# Substitutions in a minibinder against a ChrR-like cupin

The starting design was a 72-residue minibinder with three helices and a C-terminal tail. Its target was a ChrR-like cupin domain-containing protein from unclassified Candidatus Rokubacteria.

Target sequence: MTAPPVSLYVDPASRAWVERRPGVHWKTLWEEGDRRAVLIRYDAGAVIPRHRHLGDEQIWVLEGAVSDDTGVCRAGAYARRPPGCVHTVTSKDGALVVALMSGSTEPC

Starting design: NRLARRLLENAEKIARLYADFEDRAERRIIRRLLRRSPGATAGDTERVIRRIDALKREYRRRHDDPPGRHSQ

Structure prediction before any mutation:
Amino acid sequence: MTAPPVSLYVDPASRAWVERRPGVHWKTLWEEGDRRAVLIRYDAGAVIPRHRHLGDEQIWVLEGAVSDDTGVCRAGAYARRPPGCVHTVTSKDGALVVALMSGSTEPC
Amino acid sequence: NRLARRLLENAEKIARLYADFEDRAERRIIRRLLRRSPGATAGDTERVIRRIDALKREYRRRHDDPPGRHSQ
Repeated sequence: MTAPPVSLYVDPASRAWVERRPGVHWKTLWEEGDRRAVLIRYDAGAVIPRHRHLGDEQIWVLEGAVSDDTGVCRAGAYARRPPGCVHTVTSKDGALVVALMSGSTEPC
Repeated sequence: NRLARRLLENAEKIARLYADFEDRAERRIIRRLLRRSPGATAGDTERVIRRIDALKREYRRRHDDPPGRHSQ
């Protein structure tokens, strides 16, 4: 018997950016098992090499844009990467993105 | 072998770009590429893999141990 969980409030300004690879920085907002919410900053020219999503990813772009070979997600828009999705992600001019993710990715 | 030489010459860039994937996830890609490359030997392939693996560990050590993150 435990108390019910309460809301989580996160101020990302109090957290440091962690560079996961050149030009791609994360602030983890929360993480639970294999699920996580992350604020992602892409520097201009950033590239995530071709990869397959093993889980699901939803993104909301707050600033700038991210692209792959099938489309562009600009500020104010949403994109979903379902399990099995394969792509290379670029951000020509940079971006700020909130991502809700489960599982991992693998290069291909 | 020409492809193996190019991979070694760019190994640091490759390692940094692939640093956020799980350990050794790119080995299969490297093996596939070199297996299809004329003149590449098993020794070439293992040399490339070993070099990239080491560079990935180095990059992650420099970026994945953030004591300053705990001091926020």

The binder met the target mainly through the end of helix 1 and the following loop. In that loop, F21 lay among the target's R21, P49, H51, T105, E106 and P107, while D20 formed a salt bridge with target R20. From helix 1, R16 rested on target P22, the L17 backbone hydrogen-bonded to target R21, and Y18 covered target P49 and P107. A25 and I29 of helix 2 also met target P107, and Y59 of helix 3 leaned on target R21.

All structures and outcomes here were computed from predictions of the interface, not measured. Each mutant was built from, and compared with, the best design up to that point, called the working design.

## F21E

The F21E mutant was predicted to bind far worse than the starting design. The loop phenylalanine had lain against target P49, H51, P107 and their neighbours, but with glutamate the binder could not be placed reliably. Losing the ring probably removed important packing, and a negative charge near target E106 may have added to the cost.

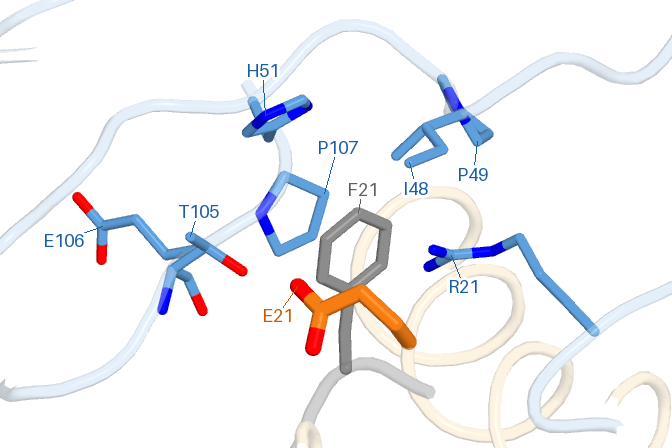
F21E overlaid on the earlier pose near target R21, P49, H51 and P107, with the old side chain gray, the new one orange and target residues blue. The close-ups each come from a single predicted structure, whose polar contacts are dashed; the description keeps to bonds found in a majority of the models.

## D65I

D65I, in the tail, outperformed the starting design in silico and became the working design. The aspartate had made no lasting contact, whereas isoleucine packed against target R20, plausibly using the hydrocarbon portion of that arginine. Elsewhere, binder F21 reached target I48 and binder E22 hydrogen-bonded to target S104, so some of the gain may have been indirect.

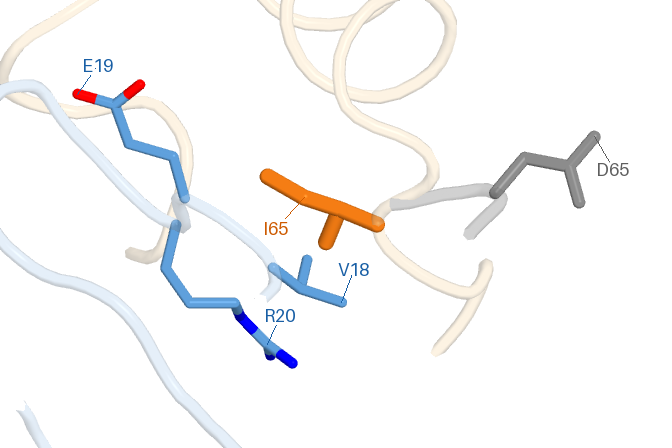
D65I beside target V18, E19 and R20, with the old binder overlaid on the new pose.

## R16A

With R16A in helix 1, the binder was predicted to bind better, and the substitution was kept. Alanine still touched target P22, suggesting that a small, helix-favoring side chain sufficed. Binder Y59 now also reached that proline, and the tail's H70 and S71 engaged target R36 and T105, although the recently gained contacts of binder F21 and E22 disappeared.

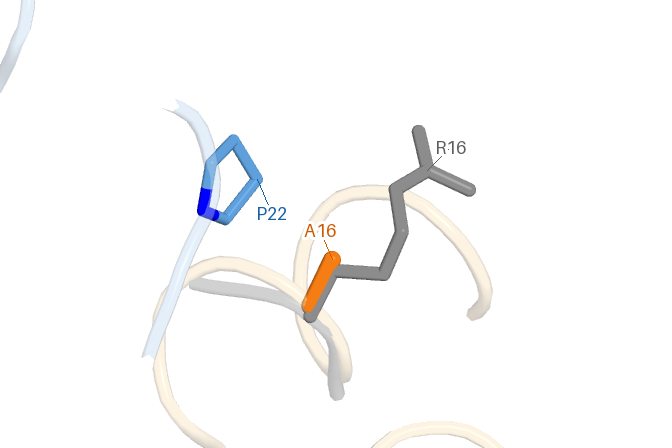
R16A next to target P22.

## Y18W+D20Q+E22L

Y18W+D20Q+E22L underperformed the working design in silico by a wide margin, and no trustworthy bound arrangement emerged. It enlarged the ring facing target P49 and P107, removed the charge paired with target R20, and made an uninvolved loop position hydrophobic. Crowding or the lost charge could have been responsible, but the effects could not be separated.

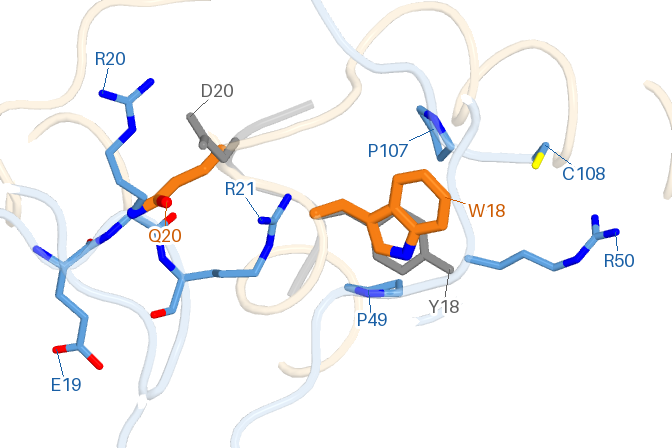
Y18W and D20Q overlaid on the earlier pose, near target R20, R21, P49 and P107.

## D20Q+P66E+H70N

The mutant D20Q+P66E+H70N was predicted to bind worse and was set aside. Binder Q20 replaced the salt bridge to target R20 with a hydrogen bond. In the tail, E66 lost the proline's glancing contact with target V18 and R20, while N70 held target R36 but released D34 and R20. The salt bridge between binder R28 and target E106 also vanished, making weaker charge pairing a plausible explanation.

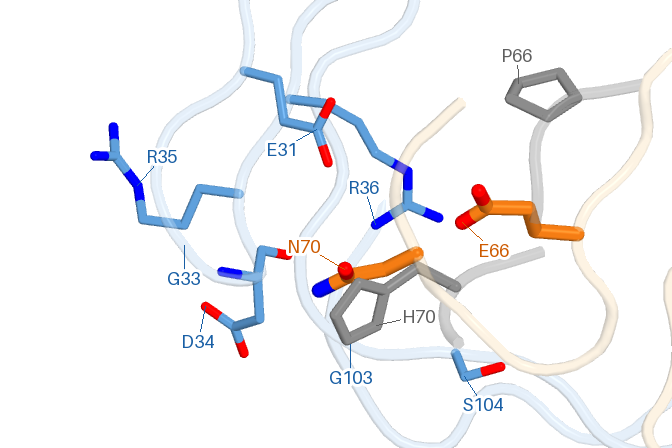
H70N and P66E, with target residues including D34, R36 and S104.

## Y18A

Y18A alone greatly underperformed in silico. The helix 1 tyrosine had covered target P49 and P107, and without it the prediction did not settle on a dependable pose. Aromatic rings pack well against prolines, and a methyl group was presumably too small to span this pair.

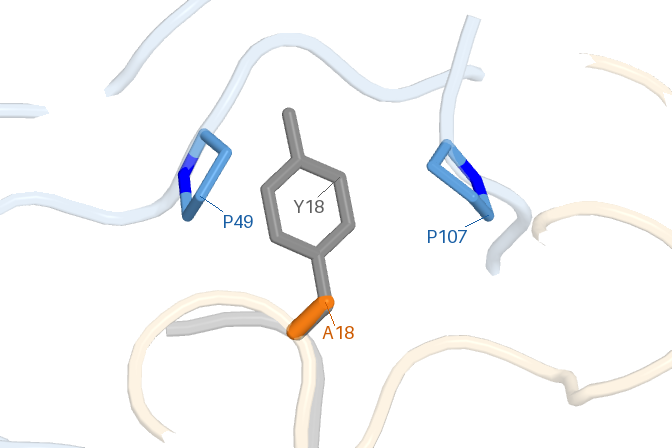
Y18A overlaid on the earlier pose, facing target P49 and P107.

## E26V

E26V, in helix 2, was predicted to bind better and joined the working design. Glutamate and valine both merely grazed target P107, so the contacts did not explain the improvement.

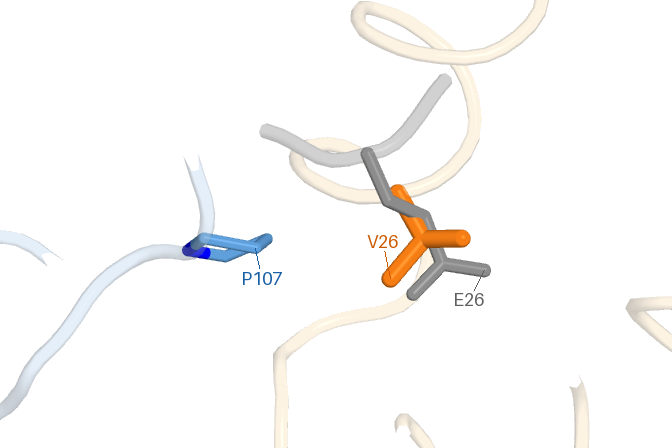
E26V near target P107.

## F21R+H70R+Q72D

Predicted binding was far worse for F21R+H70R+Q72D, which could not be positioned with any certainty. Previously, binder F21 had packed around target P49 and H51, H70 had touched target D34 and R36, and Q72 had rested on target W26 and I48. As with F21E, a charge replaced the loop's aromatic ring, though the tail substitutions may also have contributed.

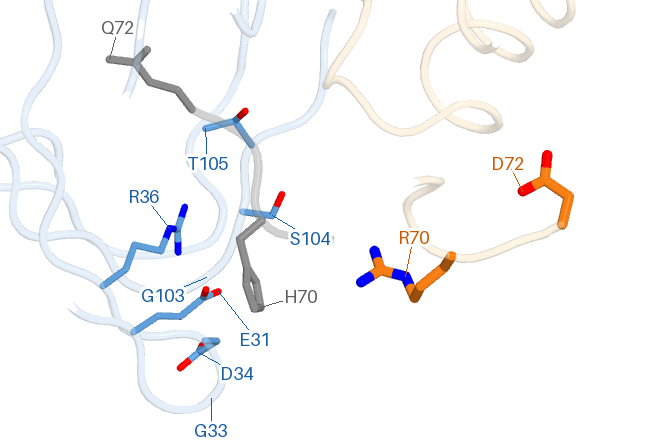
H70R and Q72D overlaid on the earlier pose, near target D34, R36, S104 and T105.

## H70S

H70S performed about the same as the working design in silico and was not adopted. Serine gave up the histidine's packing against target D34 and R36 and its backbone hydrogen bond to target R20. Neighbouring binder S71 also lost hydrogen bonds to target S104 and T105, so these tail contacts apparently counted for little.

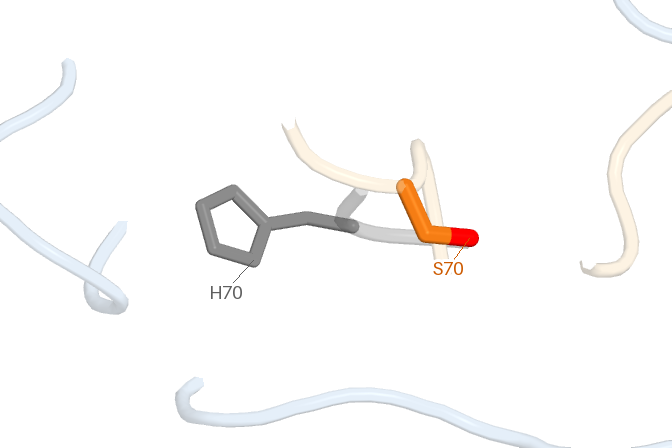
H70S with the old binder overlaid on the new pose and no target residue near enough to draw.

## A16R+R28Q+I65L

Together, A16R+R28Q+I65L underperformed in silico. The restored binder R16 still touched target P22, Q28 in helix 2 lost the salt bridge to target E106, and L65 lay against target V18 as well as R20. Reversing the favorable R16A and removing a charge pair were both plausible costs, but their shares, and that of the leucine, remained unknown.

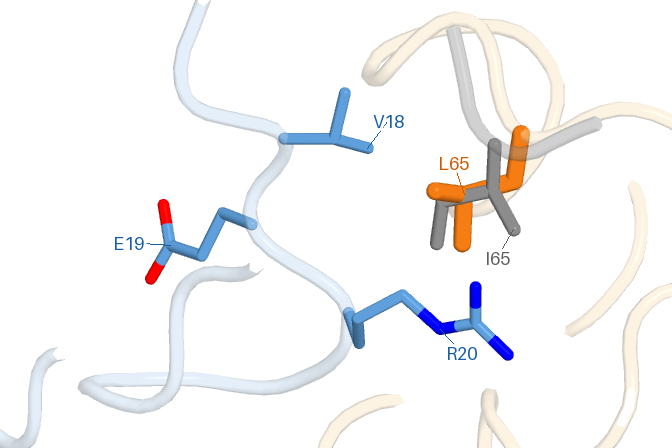
I65L beside target V18, E19 and R20.

## I29A

I29A left predicted binding essentially unchanged, and the working design kept its isoleucine. That helix 2 side chain had packed against target P107 and C108, whereas alanine only brushed the proline. Bulk against the very end of the target chain therefore seemed dispensable.

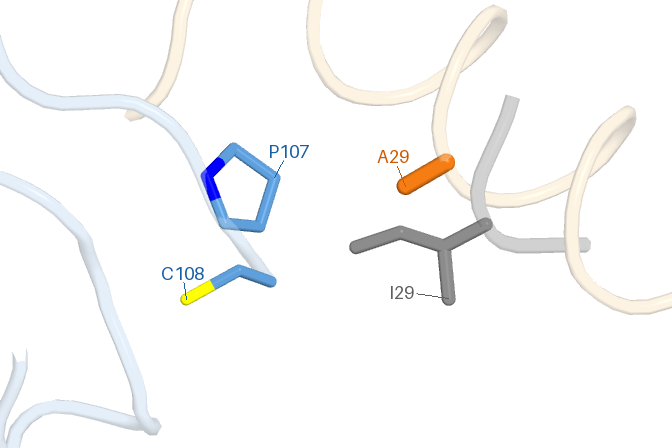
I29A next to target P107 and C108.

## H70R

The H70R mutant was predicted to bind about as well as the working design and was not kept. Although arginine could in principle pair with target D34, it left the histidine's site and only skimmed target S104. Like H70S, this suggested a tolerant position, and it pointed to F21R or Q72D as the likelier problem in F21R+H70R+Q72D.

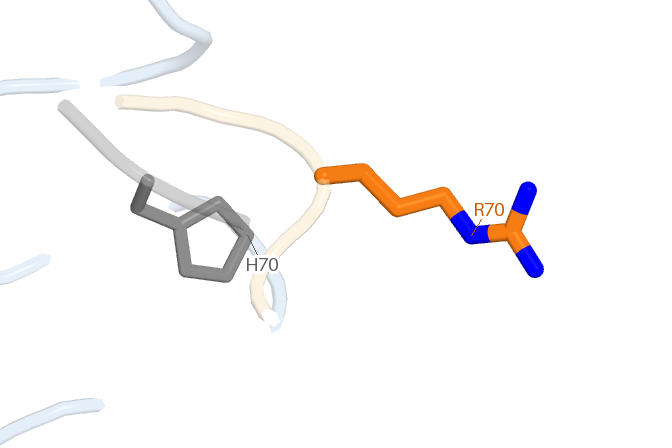
H70R with the old binder overlaid on the new pose and no target residue within drawing range.

## L17E+F21Y+I29W

L17E+F21Y+I29W roughly matched the working design in silico and was not carried forward. Binder E17 preserved the hydrogen bond to target R21, as expected for a backbone interaction. Y21 occupied much the same site as phenylalanine and hydrogen-bonded to the backbone of target P49, while W29 stayed against target P107 and C108. Another aromatic thus seemed acceptable at binder position 21, although gains and losses could have cancelled.

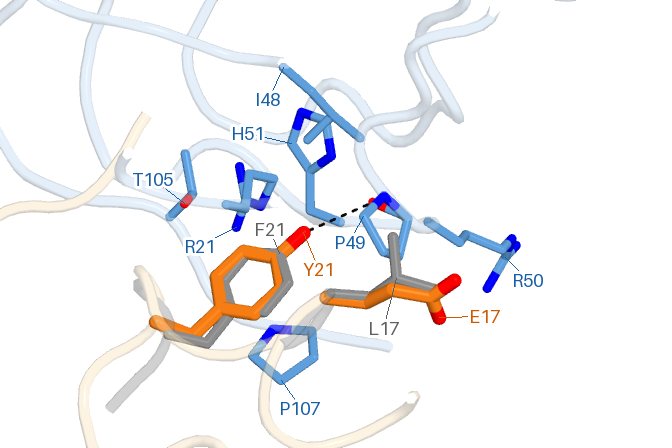
F21Y and L17E among target residues including R21, P49, H51 and P107.

## F21W+I29A+L33K

F21W+I29A+L33K outperformed the working design in silico, and all three substitutions were kept. Binder W21 retained the phenylalanine's partners, extended to target I48 and hydrogen-bonded to target T105. In helix 2, A29 hardly reached target P107, and position 33 had no consistent contact before or after.

Since I29A alone had been neutral, the larger ring with its NH donor was a plausible source of the gain. However, F21W was never separated from L33K, so the credit belonged to the combination.

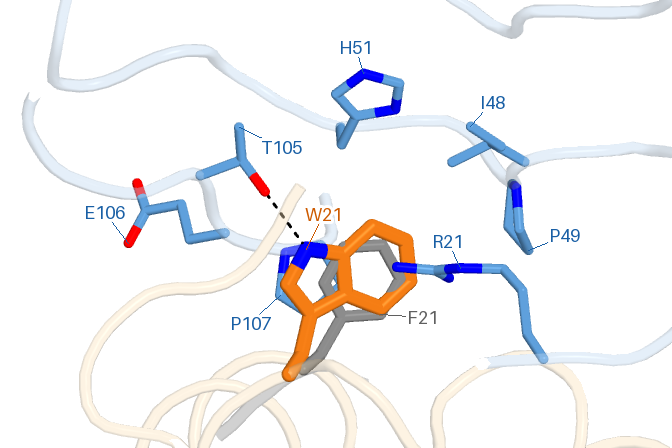
F21W surrounded by target R21, I48, P49, H51, T105, E106 and P107.

## S71G

S71G made no appreciable difference in silico, so serine stayed. It had formed hydrogen bonds with target R36, S104 and T105, whereas glycine bonded only to T105, through its backbone. Exposed hydrogen bonds compete with water, which may explain why this tail network added so little.

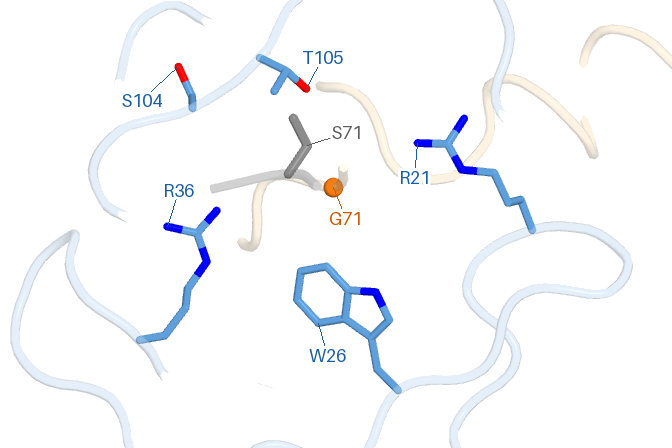
S71G near target R21, W26, R36, S104 and T105.

## A19M

A19M, in the loop after helix 1, was predicted to bind worse. Alanine had scarcely touched target R20, while methionine packed against both R20 and R21. Yet target R21 lost its salt bridge with binder D20 and its packing with binder Y59, and binder H63 left target E19. The longer side chain may have displaced more useful interactions than it supplied.

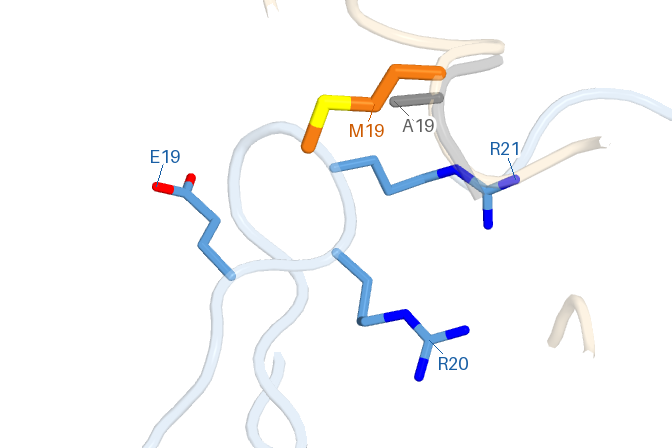
A19M beside target E19, R20 and R21.

## W21V

W21V underperformed the working design severely in silico. Valine reached only target P107, giving up the packing against target R21, I48, P49, H51 and E106 and the hydrogen bond to T105. New hydrogen bonds from binder E22 and H70 to target S104 did not compensate. Hydrophobicity alone appeared insufficient at a site suited to a broad, flat ring.

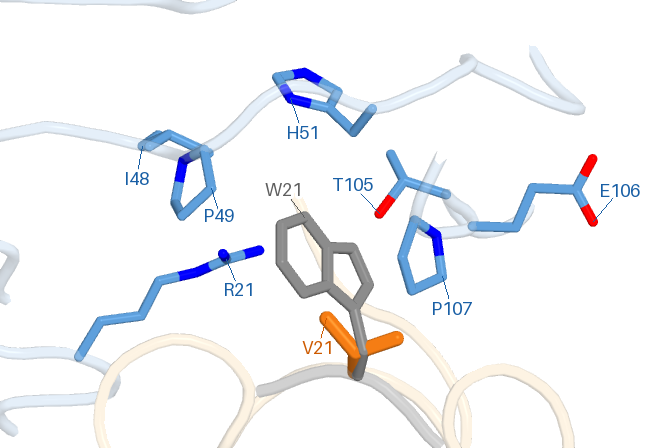
W21V among target residues including I48, P49, H51, T105 and P107.

## Q72M

With Q72M at the binder's C terminus, predicted binding stayed about level, and glutamine was retained. Methionine kept the contact with target W26, reached target I40, I48 and M101, and made a backbone hydrogen bond to target T105. Meanwhile, binder D20 lost its salt bridge to target R21. That loss may have offset the extra packing, but the contacts gave no firm explanation.

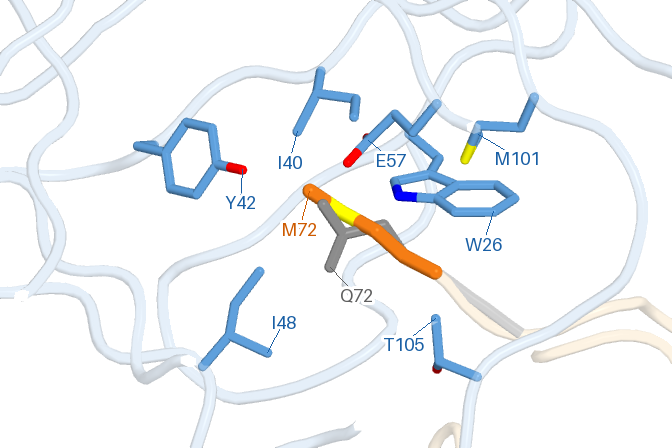
Q72M near target W26, I40, I48, M101 and T105.

## The final design and what the target wants

The best design overall came from the F21W+I29A+L33K mutant. It carried R16A+F21W+E26V+I29A+L33K+D65I relative to the start, was predicted to bind far better than the starting design, and had a confidently modelled interface.

Final design: NRLARRLLENAEKIAALYADWEDRAVRRAIRRKLRRSPGATAGDTERVIRRIDALKREYRRRHDIPPGRHSQ

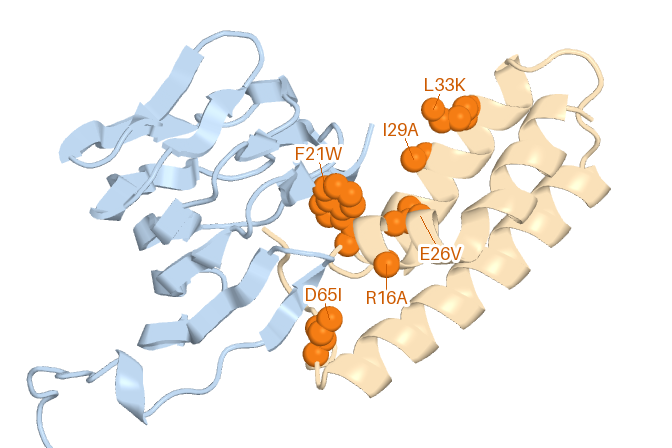
The final complex, with the target pale blue, the binder pale orange and side chains that differ from the start as orange spheres.

Above all, the predictions favored aromatic side chains at binder positions 18 and 21, against the target surface around P49, H51 and P107. Tyrosine served at 18. At 21, the best design had tryptophan, while phenylalanine and tyrosine also appeared to fit. Every mutant that put a small or charged residue in place of either ring fared far worse.

Around those anchors, the predictions favored alanine over arginine at binder position 16, beside target P22, and isoleucine over aspartate at 65, against target R20. Valine was preferred to glutamate at binder position 26 for reasons that stayed unclear. The salt bridges from binder D20 to target R20 and from binder R28 to target E106 looked worth preserving, although those residues were only changed in combinations. Binder position 19 did better as alanine than as the bulkier methionine.

Binder positions 29, 70, 71 and 72 tolerated the single substitutions tried, even as their contacts came and went. Extra contact was therefore no guarantee of better predicted binding: the models favored keeping both rings seated and avoiding bulk that disturbed the interactions around target R20 and R21.